Fitting a minibinder to an anti-sigma factor antagonist

A binder at this site has to cover exposed hydrophobic side chains while accommodating the charged and polar groups around them. The target is an anti-sigma factor antagonist from Gammaproteobacteria, and the binder has 70 residues. All structures and binding outcomes here are computed predictions, and none comes from an experiment.

Target sequence: MKPMMYTLNNWQVVTLTGELDALFVSEHRDVFETLAVRESSVLADLSEVHFIDSSGIGALVFLYKRLKAKNYDLALICDNGQPRELLKLLHIDNTLHCYSSLKEFIMANNE

Starting binder: NKLSEEEAERYIEIYLKAAKILVKELGYSKTKDFSGEAIKKELKKISGNDELVDKLEEKIDKKAEEFLNN

Computed backbone of the complex, before any changes:
């Protein structure tokens, strides 16, 4: 399954689905590289992701670091399930902006 | 929303591997943010099952000690 990308309010949105694990990261390494080199903040939509492991966390952390080095941000949409609980346990919301929906992101970033 | 023993053990492993990444890449503290006590506290909150966490205590402490020493 190929991640979908589009632009919203000067952010690059990437929609991820299924399991964000080592296989997913390996199969879509080009997508993560494209996002990392863009001159844009990135919103990773995890609303259709039902499982994430340390490889998935690593991919998000790597993307975050490369974006922040250029003064861009990484934000997440993550509403429920295992990914939500893991991100909370890791205190990721102290480092990344986390939203419960695309609507919430839009409202917080309305221009 | 209560975790089974198997789910709790899987969660612990995923958590510690992810924590190593946060320590290495984002400067989180092994001892402050990711101790055996921190894991037990958070797992009690998520599982709603203090007895399960107490049952797994030695396993959690051992895995956390291995993490701290590596």
């Amino acid at each position: 399954m190929k991640p979908m990308m589009y632009t919203l309010n000067n952010w690059q949105v990437v929609t991820l689905t299924g399991e964000l694990d080592a296989l997913f990261v390996s199969e879509h390494r080009d997508v993560f590289e494209t996002l990392a080199v863009r001159e844009s903040s990135v919103l990773a939509d995890l609303s259709e992701v039902h499982f994430i492991d340390s490889s998935g966390i690593g991919a998000l952390v790597f993307l975050y670091k490369r974006l922040k080095a250029k003064n861009y941000d990484l934000a997440l949409i993550c509403d429920n399930g295992q990914p939500r609980e893991l991100l909370k346990l890791l205190h990721i919301d102290n480092t990344l902006h986390c939203y419960s929906s695309l609507k919430e992101f839009i409202m917080a970033n309305n221009e | 929303n209560k975790l089974s023993e198997e789910e709790a053990e899987r969660y612990i492993e995923i958590y510690l591997k992810a924590a190593k990444i946060l320590v290495k890449e984002l400067g989180y503290s092994k001892t402050k943010d990711f101790s055996g006590e921190a894991i037990k506290k958070e797992l009690k909150k998520i599982s709603g099952n203090d007895e399960l966490v107490d049952k797994l205590e030695e396993k959690i402490d051992k895995k956390a000690e291995e993490f701290l020493n590596n």

At the start, the binder's first helix lies across target Phe51, Ile57, Val61, Leu86, Leu89 and Leu90. The following loop reaches target His91, and the second helix touches Leu89. Every replacement is made in the binder, on the best version so far, called the working design. Residues cited with numbers below 50 are the binder's, and the rest are the target's.

Q: What does Ala18→Phe do in the first helix?

A: It is strongly disfavored by the calculation. Alanine sits against target Ser54, Ile57 and Leu90, and with phenylalanine no reliable complex is predicted. The ring probably has too little room.

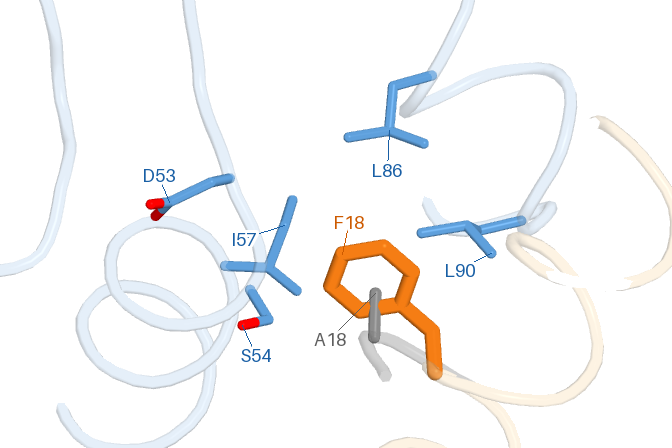
Ala18→Phe, with the old side chain gray, the new one orange, and target residues including Ser54, Ile57 and Leu90 blue. Dashes in these pictures mark polar contacts in a single prediction; the discussion ignores those that don't recur across predictions.

Q: How does Phe34→His fare in the loop?

A: The modelled interaction gets much weaker. Histidine hydrogen-bonds to target Asn94 and the His91 backbone, but gives up phenylalanine's contact with Leu90. The polar bonds seem a poor exchange for that hydrophobic cover.

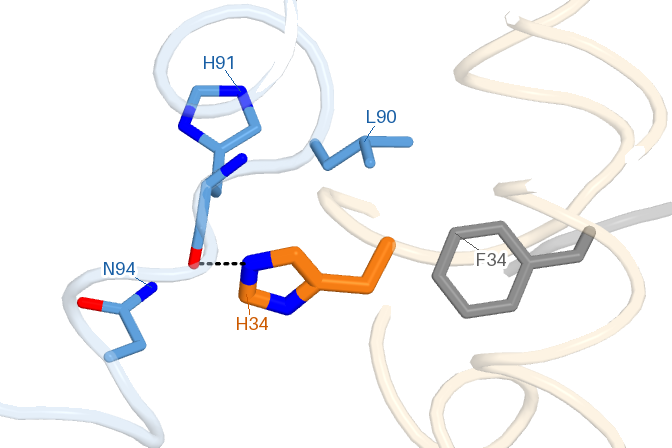
Phe34→His near target Leu90, His91 and Asn94, with the old binder overlaid on the new pose.

Q: What about Ile14→Leu in the first helix?

A: It is predicted to impair binding severely. Isoleucine rests on target Phe51, Asp53 and Leu86, while the leucine design cannot be placed with confidence. Since the two are isomers, side-chain shape probably matters here.

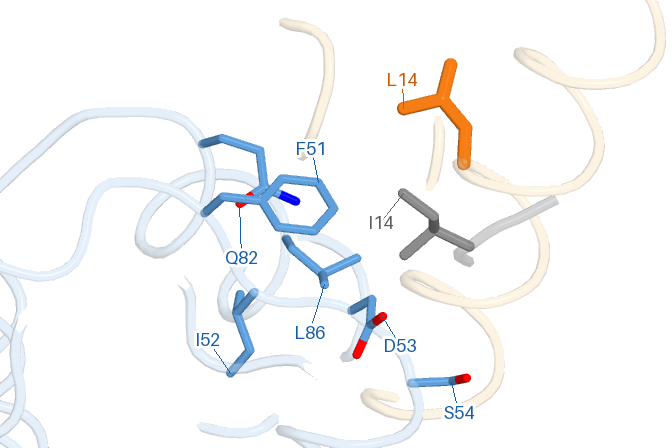
Ile14→Leu overlaid on the earlier pose, near target Phe51, Asp53 and Leu86.

Q: What happens with Tyr15→Val and Leu22→Met together?

A: The pair is favored by the calculation and enters the working design. In the first helix, valine keeps tyrosine's contact with target Leu89 but loses Leu90, while methionine touches Leu90 and Ile92 as leucine does. Its flexible chain may fit better, but neither replacement can be credited alone.

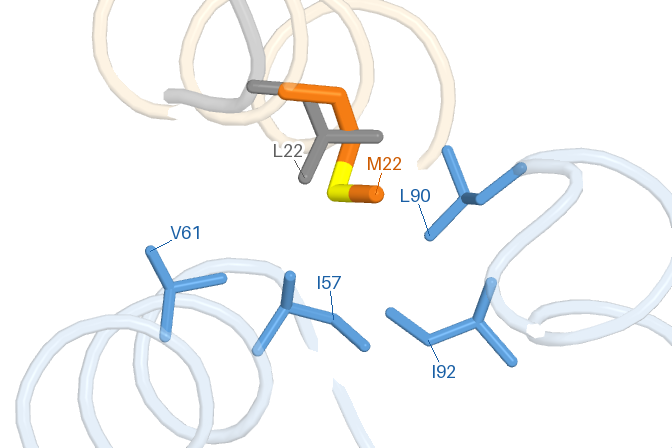
Leu22→Met beside target Ile57, Val61, Leu90 and Ile92.

Q: How do Lys17→Arg and Glu25→Met compare?

A: This design is far inferior by the score. Position 17 only grazes target Ser54 with either residue. Methionine lies against Val61, Phe62 and Lys65 but cannot form glutamate's salt bridge to Lys65, a plausible part of the pair's cost.

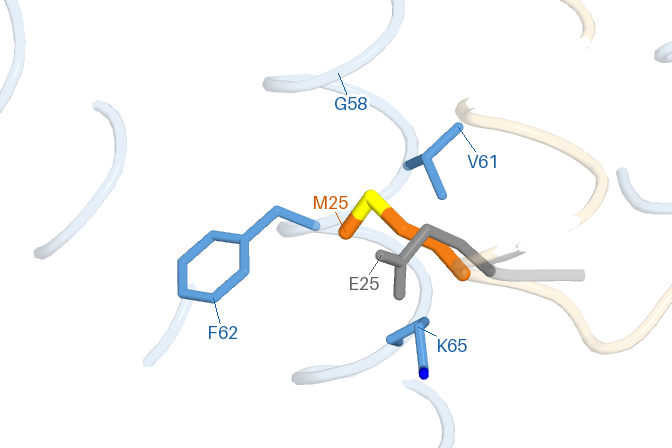
Glu25→Met beside target Val61, Phe62 and Lys65.

Q: What comes of Ala18→Ile with Lys45→Phe?

A: Predicted binding falls sharply. Isoleucine reaches additional target residues, Asp53 and Leu86, but binder Ile14, Ile21 and Met22 lose contacts, as though its bulk displaces the helix. In the second helix, phenylalanine trades a salt bridge to target Glu85 for packing against Gly81 and Glu85. Either replacement could be responsible.

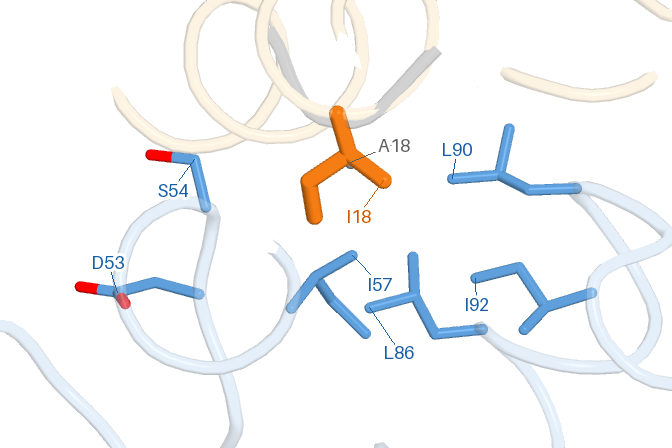
Ala18→Ile among target Asp53, Ser54, Ile57, Leu86 and Leu90.

Q: What does Tyr28→Lys do in the loop?

A: The calculation disfavors it. Lysine preserves the hydrogen bond to target Thr95, but neither rests on His91 nor bonds to its backbone as tyrosine does. Binder Asp33 also loses its backbone hydrogen bond to His91.

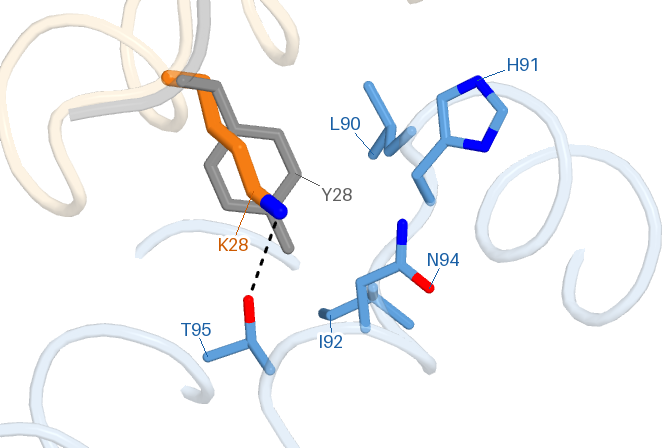
Tyr28→Lys near target His91 and Thr95.

Q: And Tyr28→Glu with Asp33→Phe?

A: The modelled interaction gets weaker. Glutamate retains only the bond to target Thr95, while phenylalanine lies against Leu90 and His91 without Asp33's backbone hydrogen bond. The added packing apparently does not make up for the lost bonds to His91.

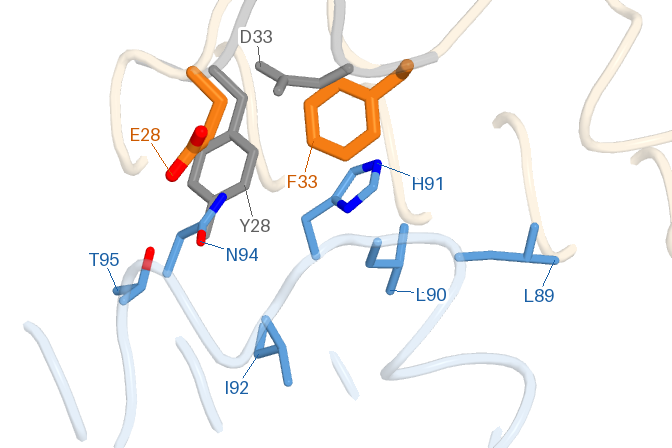
Tyr28→Glu and Asp33→Phe near target Leu90, His91 and Thr95.

Q: How does Leu26→His fare near the end of the first helix?

A: It is heavily disfavored by the calculation. Leucine nestles among target Val61, Tyr64, Lys65 and Thr95, and histidine leaves the binding geometry uncertain. A polar ring probably suits this largely nonpolar patch poorly.

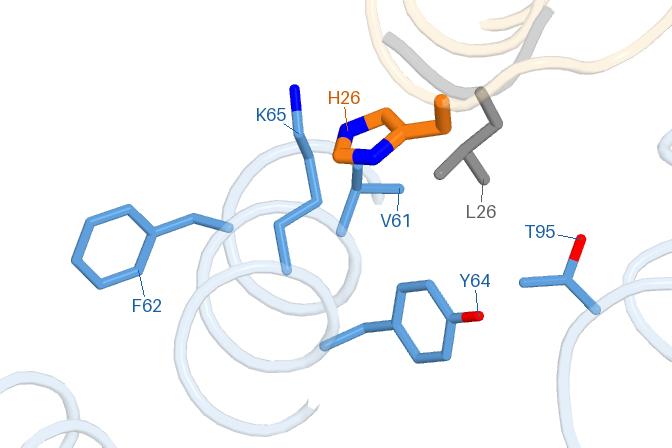
Leu26→His overlaid on the earlier pose, near target Val61, Tyr64 and Lys65.

Q: What is the effect of Ala18→Tyr?

A: It is predicted to impair binding greatly. Alanine's fit against target Ser54, Ile57 and Leu90 gives way to a complex with no dependable arrangement. Together with phenylalanine and isoleucine, this suggests a tight size limit.

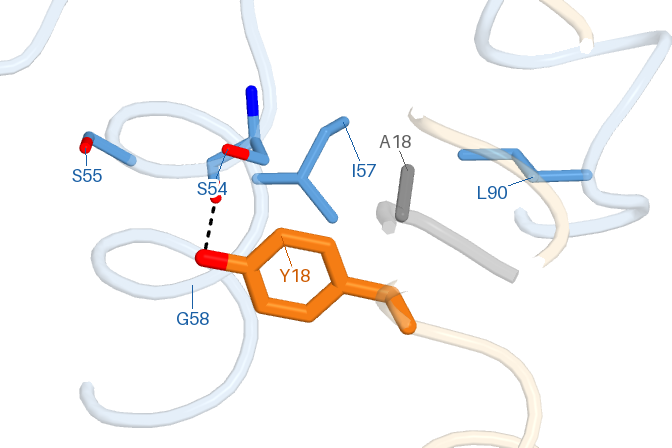
Ala18→Tyr beside target Ser54, Ile57, Gly58 and Leu90.

Q: What about Tyr28→Ile?

A: The design is inferior by the score. Isoleucine has neither ring nor hydroxyl, and makes no lasting contact where tyrosine engages target His91 and Thr95. Hydrophobicity alone appears insufficient here.

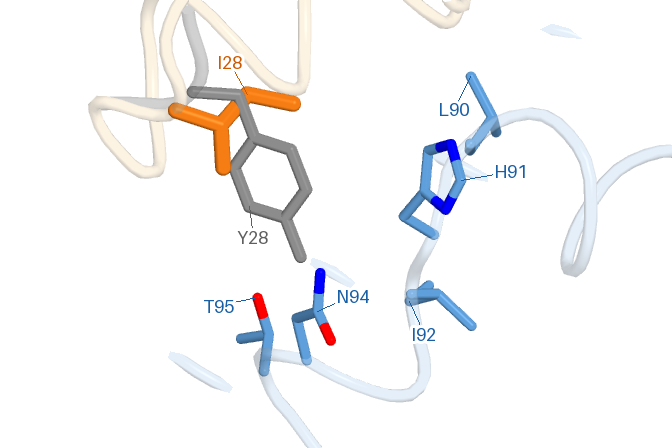
Tyr28→Ile near target His91 and Thr95.

Q: What does Glu42→Thr do in the second helix?

A: It is predicted to improve binding and joins the working design. Glutamate sits close to the similarly charged target Glu85, whereas neutral threonine packs against Glu85 and still touches Leu89. Binder Lys45 now packs against Glu85, and Ile39 against Leu89, suggesting that relief of repulsion lets the helix settle.

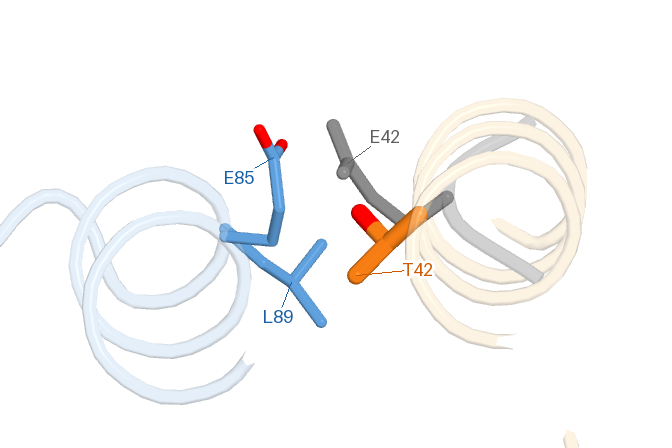
Glu42→Thr beside target Glu85 and Leu89.

Q: How does Lys32→Pro fare in the loop?

A: It is disfavored by the calculation. Neither residue touches the target consistently, but neighboring Asp33 trades its backbone hydrogen bond to His91 for simple packing. Proline's constrained backbone may reshape the loop.

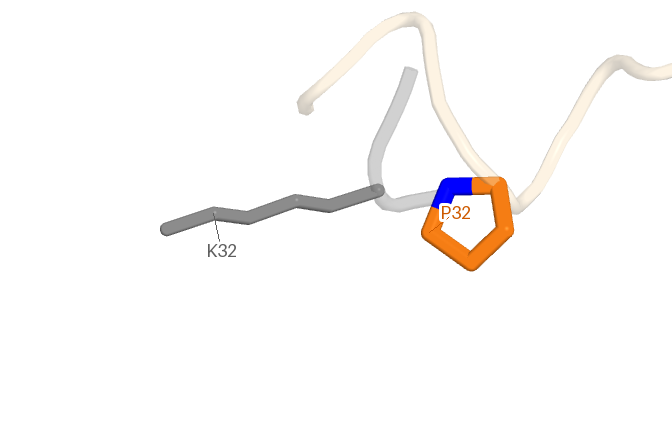
Lys32→Pro, with no target residue near enough to draw.

Q: What happens with Tyr28→Arg and Lys45→Arg?

A: Together they weaken the modelled interaction. Arg28 hydrogen-bonds to target Thr95 and the backbones of Leu90 and His91, and Arg45 gains a salt bridge to Glu85. However, tyrosine's packing against His91 and Asp33's backbone bond disappear, losses that may outweigh the gains.

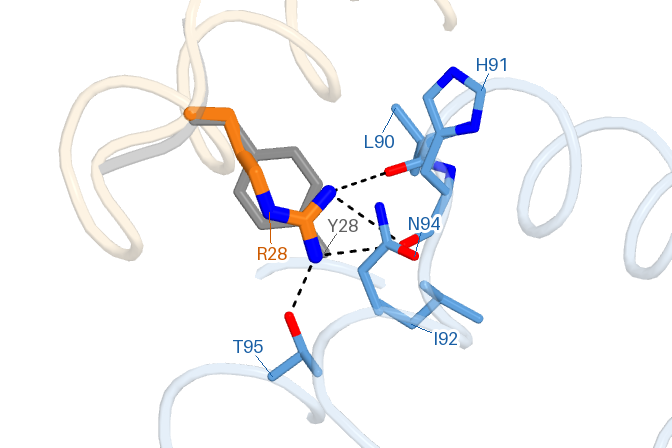
Tyr28→Arg near target Leu90, His91 and Thr95.

Q: What comes of Glu25→Arg with Ile39→His?

A: The score marks this design as far inferior. It has no trustworthy bound structure, so the cause is uncertain. Arginine puts a positive charge where glutamate pairs with target Lys65, and histidine replaces a hydrophobic partner of Leu89.

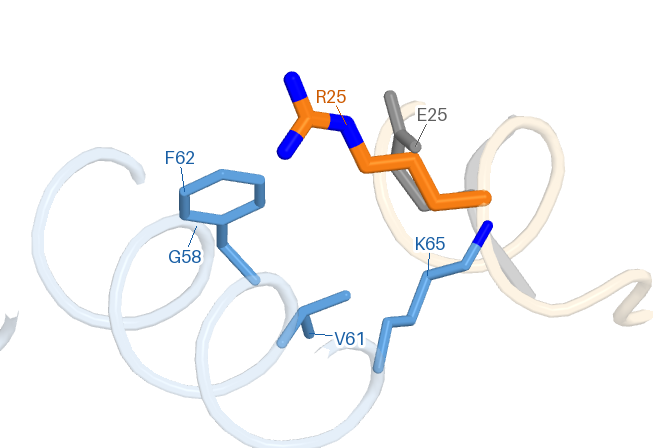
Glu25→Arg near target Val61, Phe62 and Lys65.

Q: How do Met22→Trp and Leu26→Phe compare?

A: The modelled interaction becomes far weaker. Tryptophan reaches target Val61, Thr95 and Leu96 but leaves Leu90, and phenylalanine keeps Tyr64 and Thr95 while losing Val61 and Lys65. Binder Ala18 and Ile21 also lose contacts, so the rings may together shift the helix.

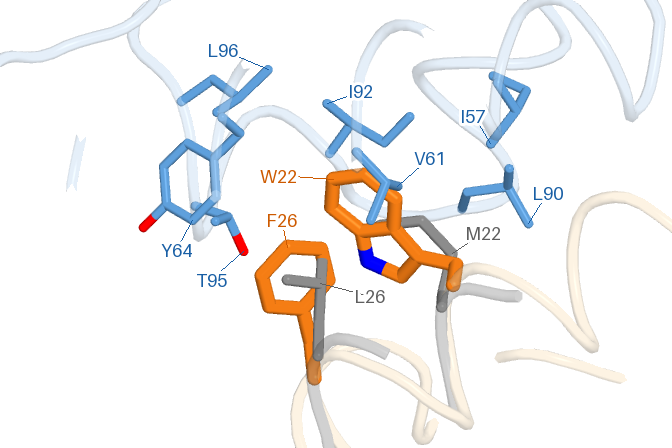
Met22→Trp and Leu26→Phe among target Val61, Tyr64, Leu90, Ile92 and Thr95.

Q: What is the effect of Val15→Met?

A: The result is superior by the score and becomes the working design. Both residues touch target Leu89, so the contacts do not explain the gain. Methionine's greater preference for helices may contribute.

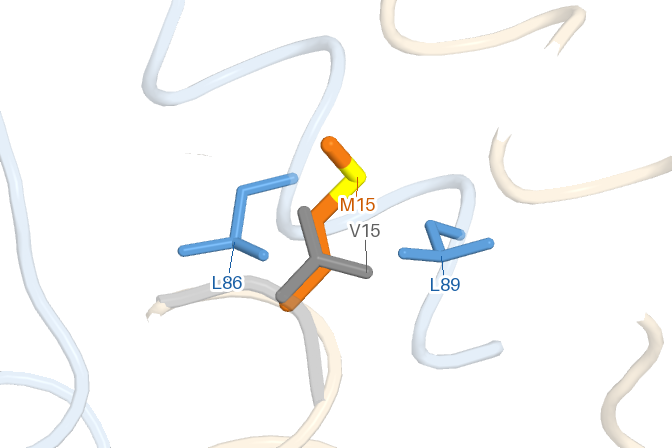
Val15→Met beside target Leu86 and Leu89.

Q: How does Lys32→Pro fare with Met15 in place?

A: It is again predicted to impair binding. Unlike lysine, proline now touches target His91, but Tyr28 loses its packing there, Asp33 loses its backbone bond, and Phe34 moves from Leu90 to Leu89. Loop distortion again seems likely.

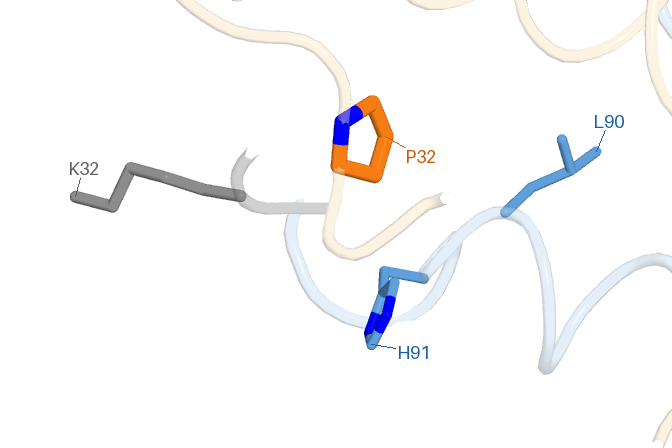
Lys32→Pro near target Leu90 and His91, with the old binder overlaid on the new pose.

Q: What does Lys30→Ala do in the loop?

A: Predicted binding is essentially unchanged, and the working design keeps lysine. Neither side chain engages the target steadily, which probably explains the tolerance.

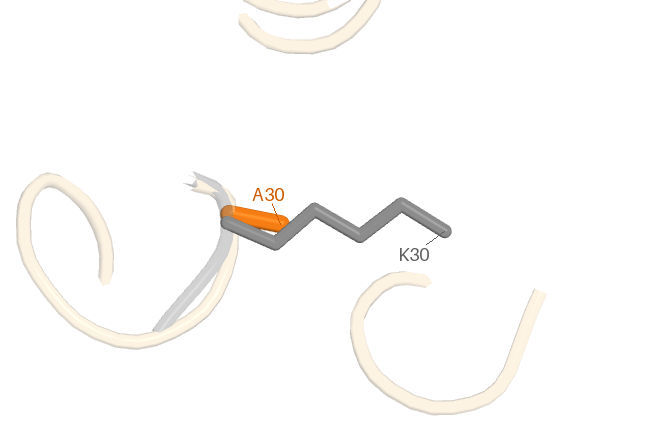
Lys30→Ala, with no target residue near enough to draw.

The best design overall carries Tyr15→Met, Leu22→Met and Glu42→Thr. The calculation strongly favors it over the start and predicts its interface with confidence.

Final binder: NKLSEEEAERYIEIMLKAAKIMVKELGYSKTKDFSGEAIKKTLKKISGNDELVDKLEEKIDKKAEEFLNN

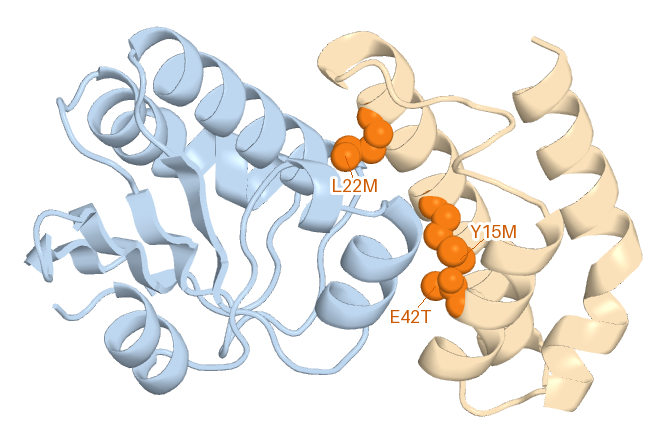
The whole final complex, with the target pale blue, the binder pale orange, and side chains that differ from the start as orange spheres.

The predictions favor a closely fitted first helix, with Ile14 on target Phe51 and Asp53, a small Ala18 against Ile57 and Leu90, and Leu26 beside Val61 and Tyr64. Flexible, nonpolar Met15 and Met22 cover target Leu89, Leu90 and Ile92, and acidic Glu25 pairs with Lys65, although positions 22 and 25 are tested only in paired replacements. In the loop, they favor Tyr28 for both packing and hydrogen bonding at target His91, an intact Asp33 backbone bond, and hydrophobic Phe34 on Leu90. In the second helix, they favor neutral Thr42 beside target Glu85.

They argue against bulk at binder position 18, leucine at 14, histidine at 26 or 34, paired aromatic rings at 22 and 26, proline at 32, and negative charge at 42. New contacts gained at the expense of the helix's fit or the loop's hold on target His91 tend to leave predicted binding weaker.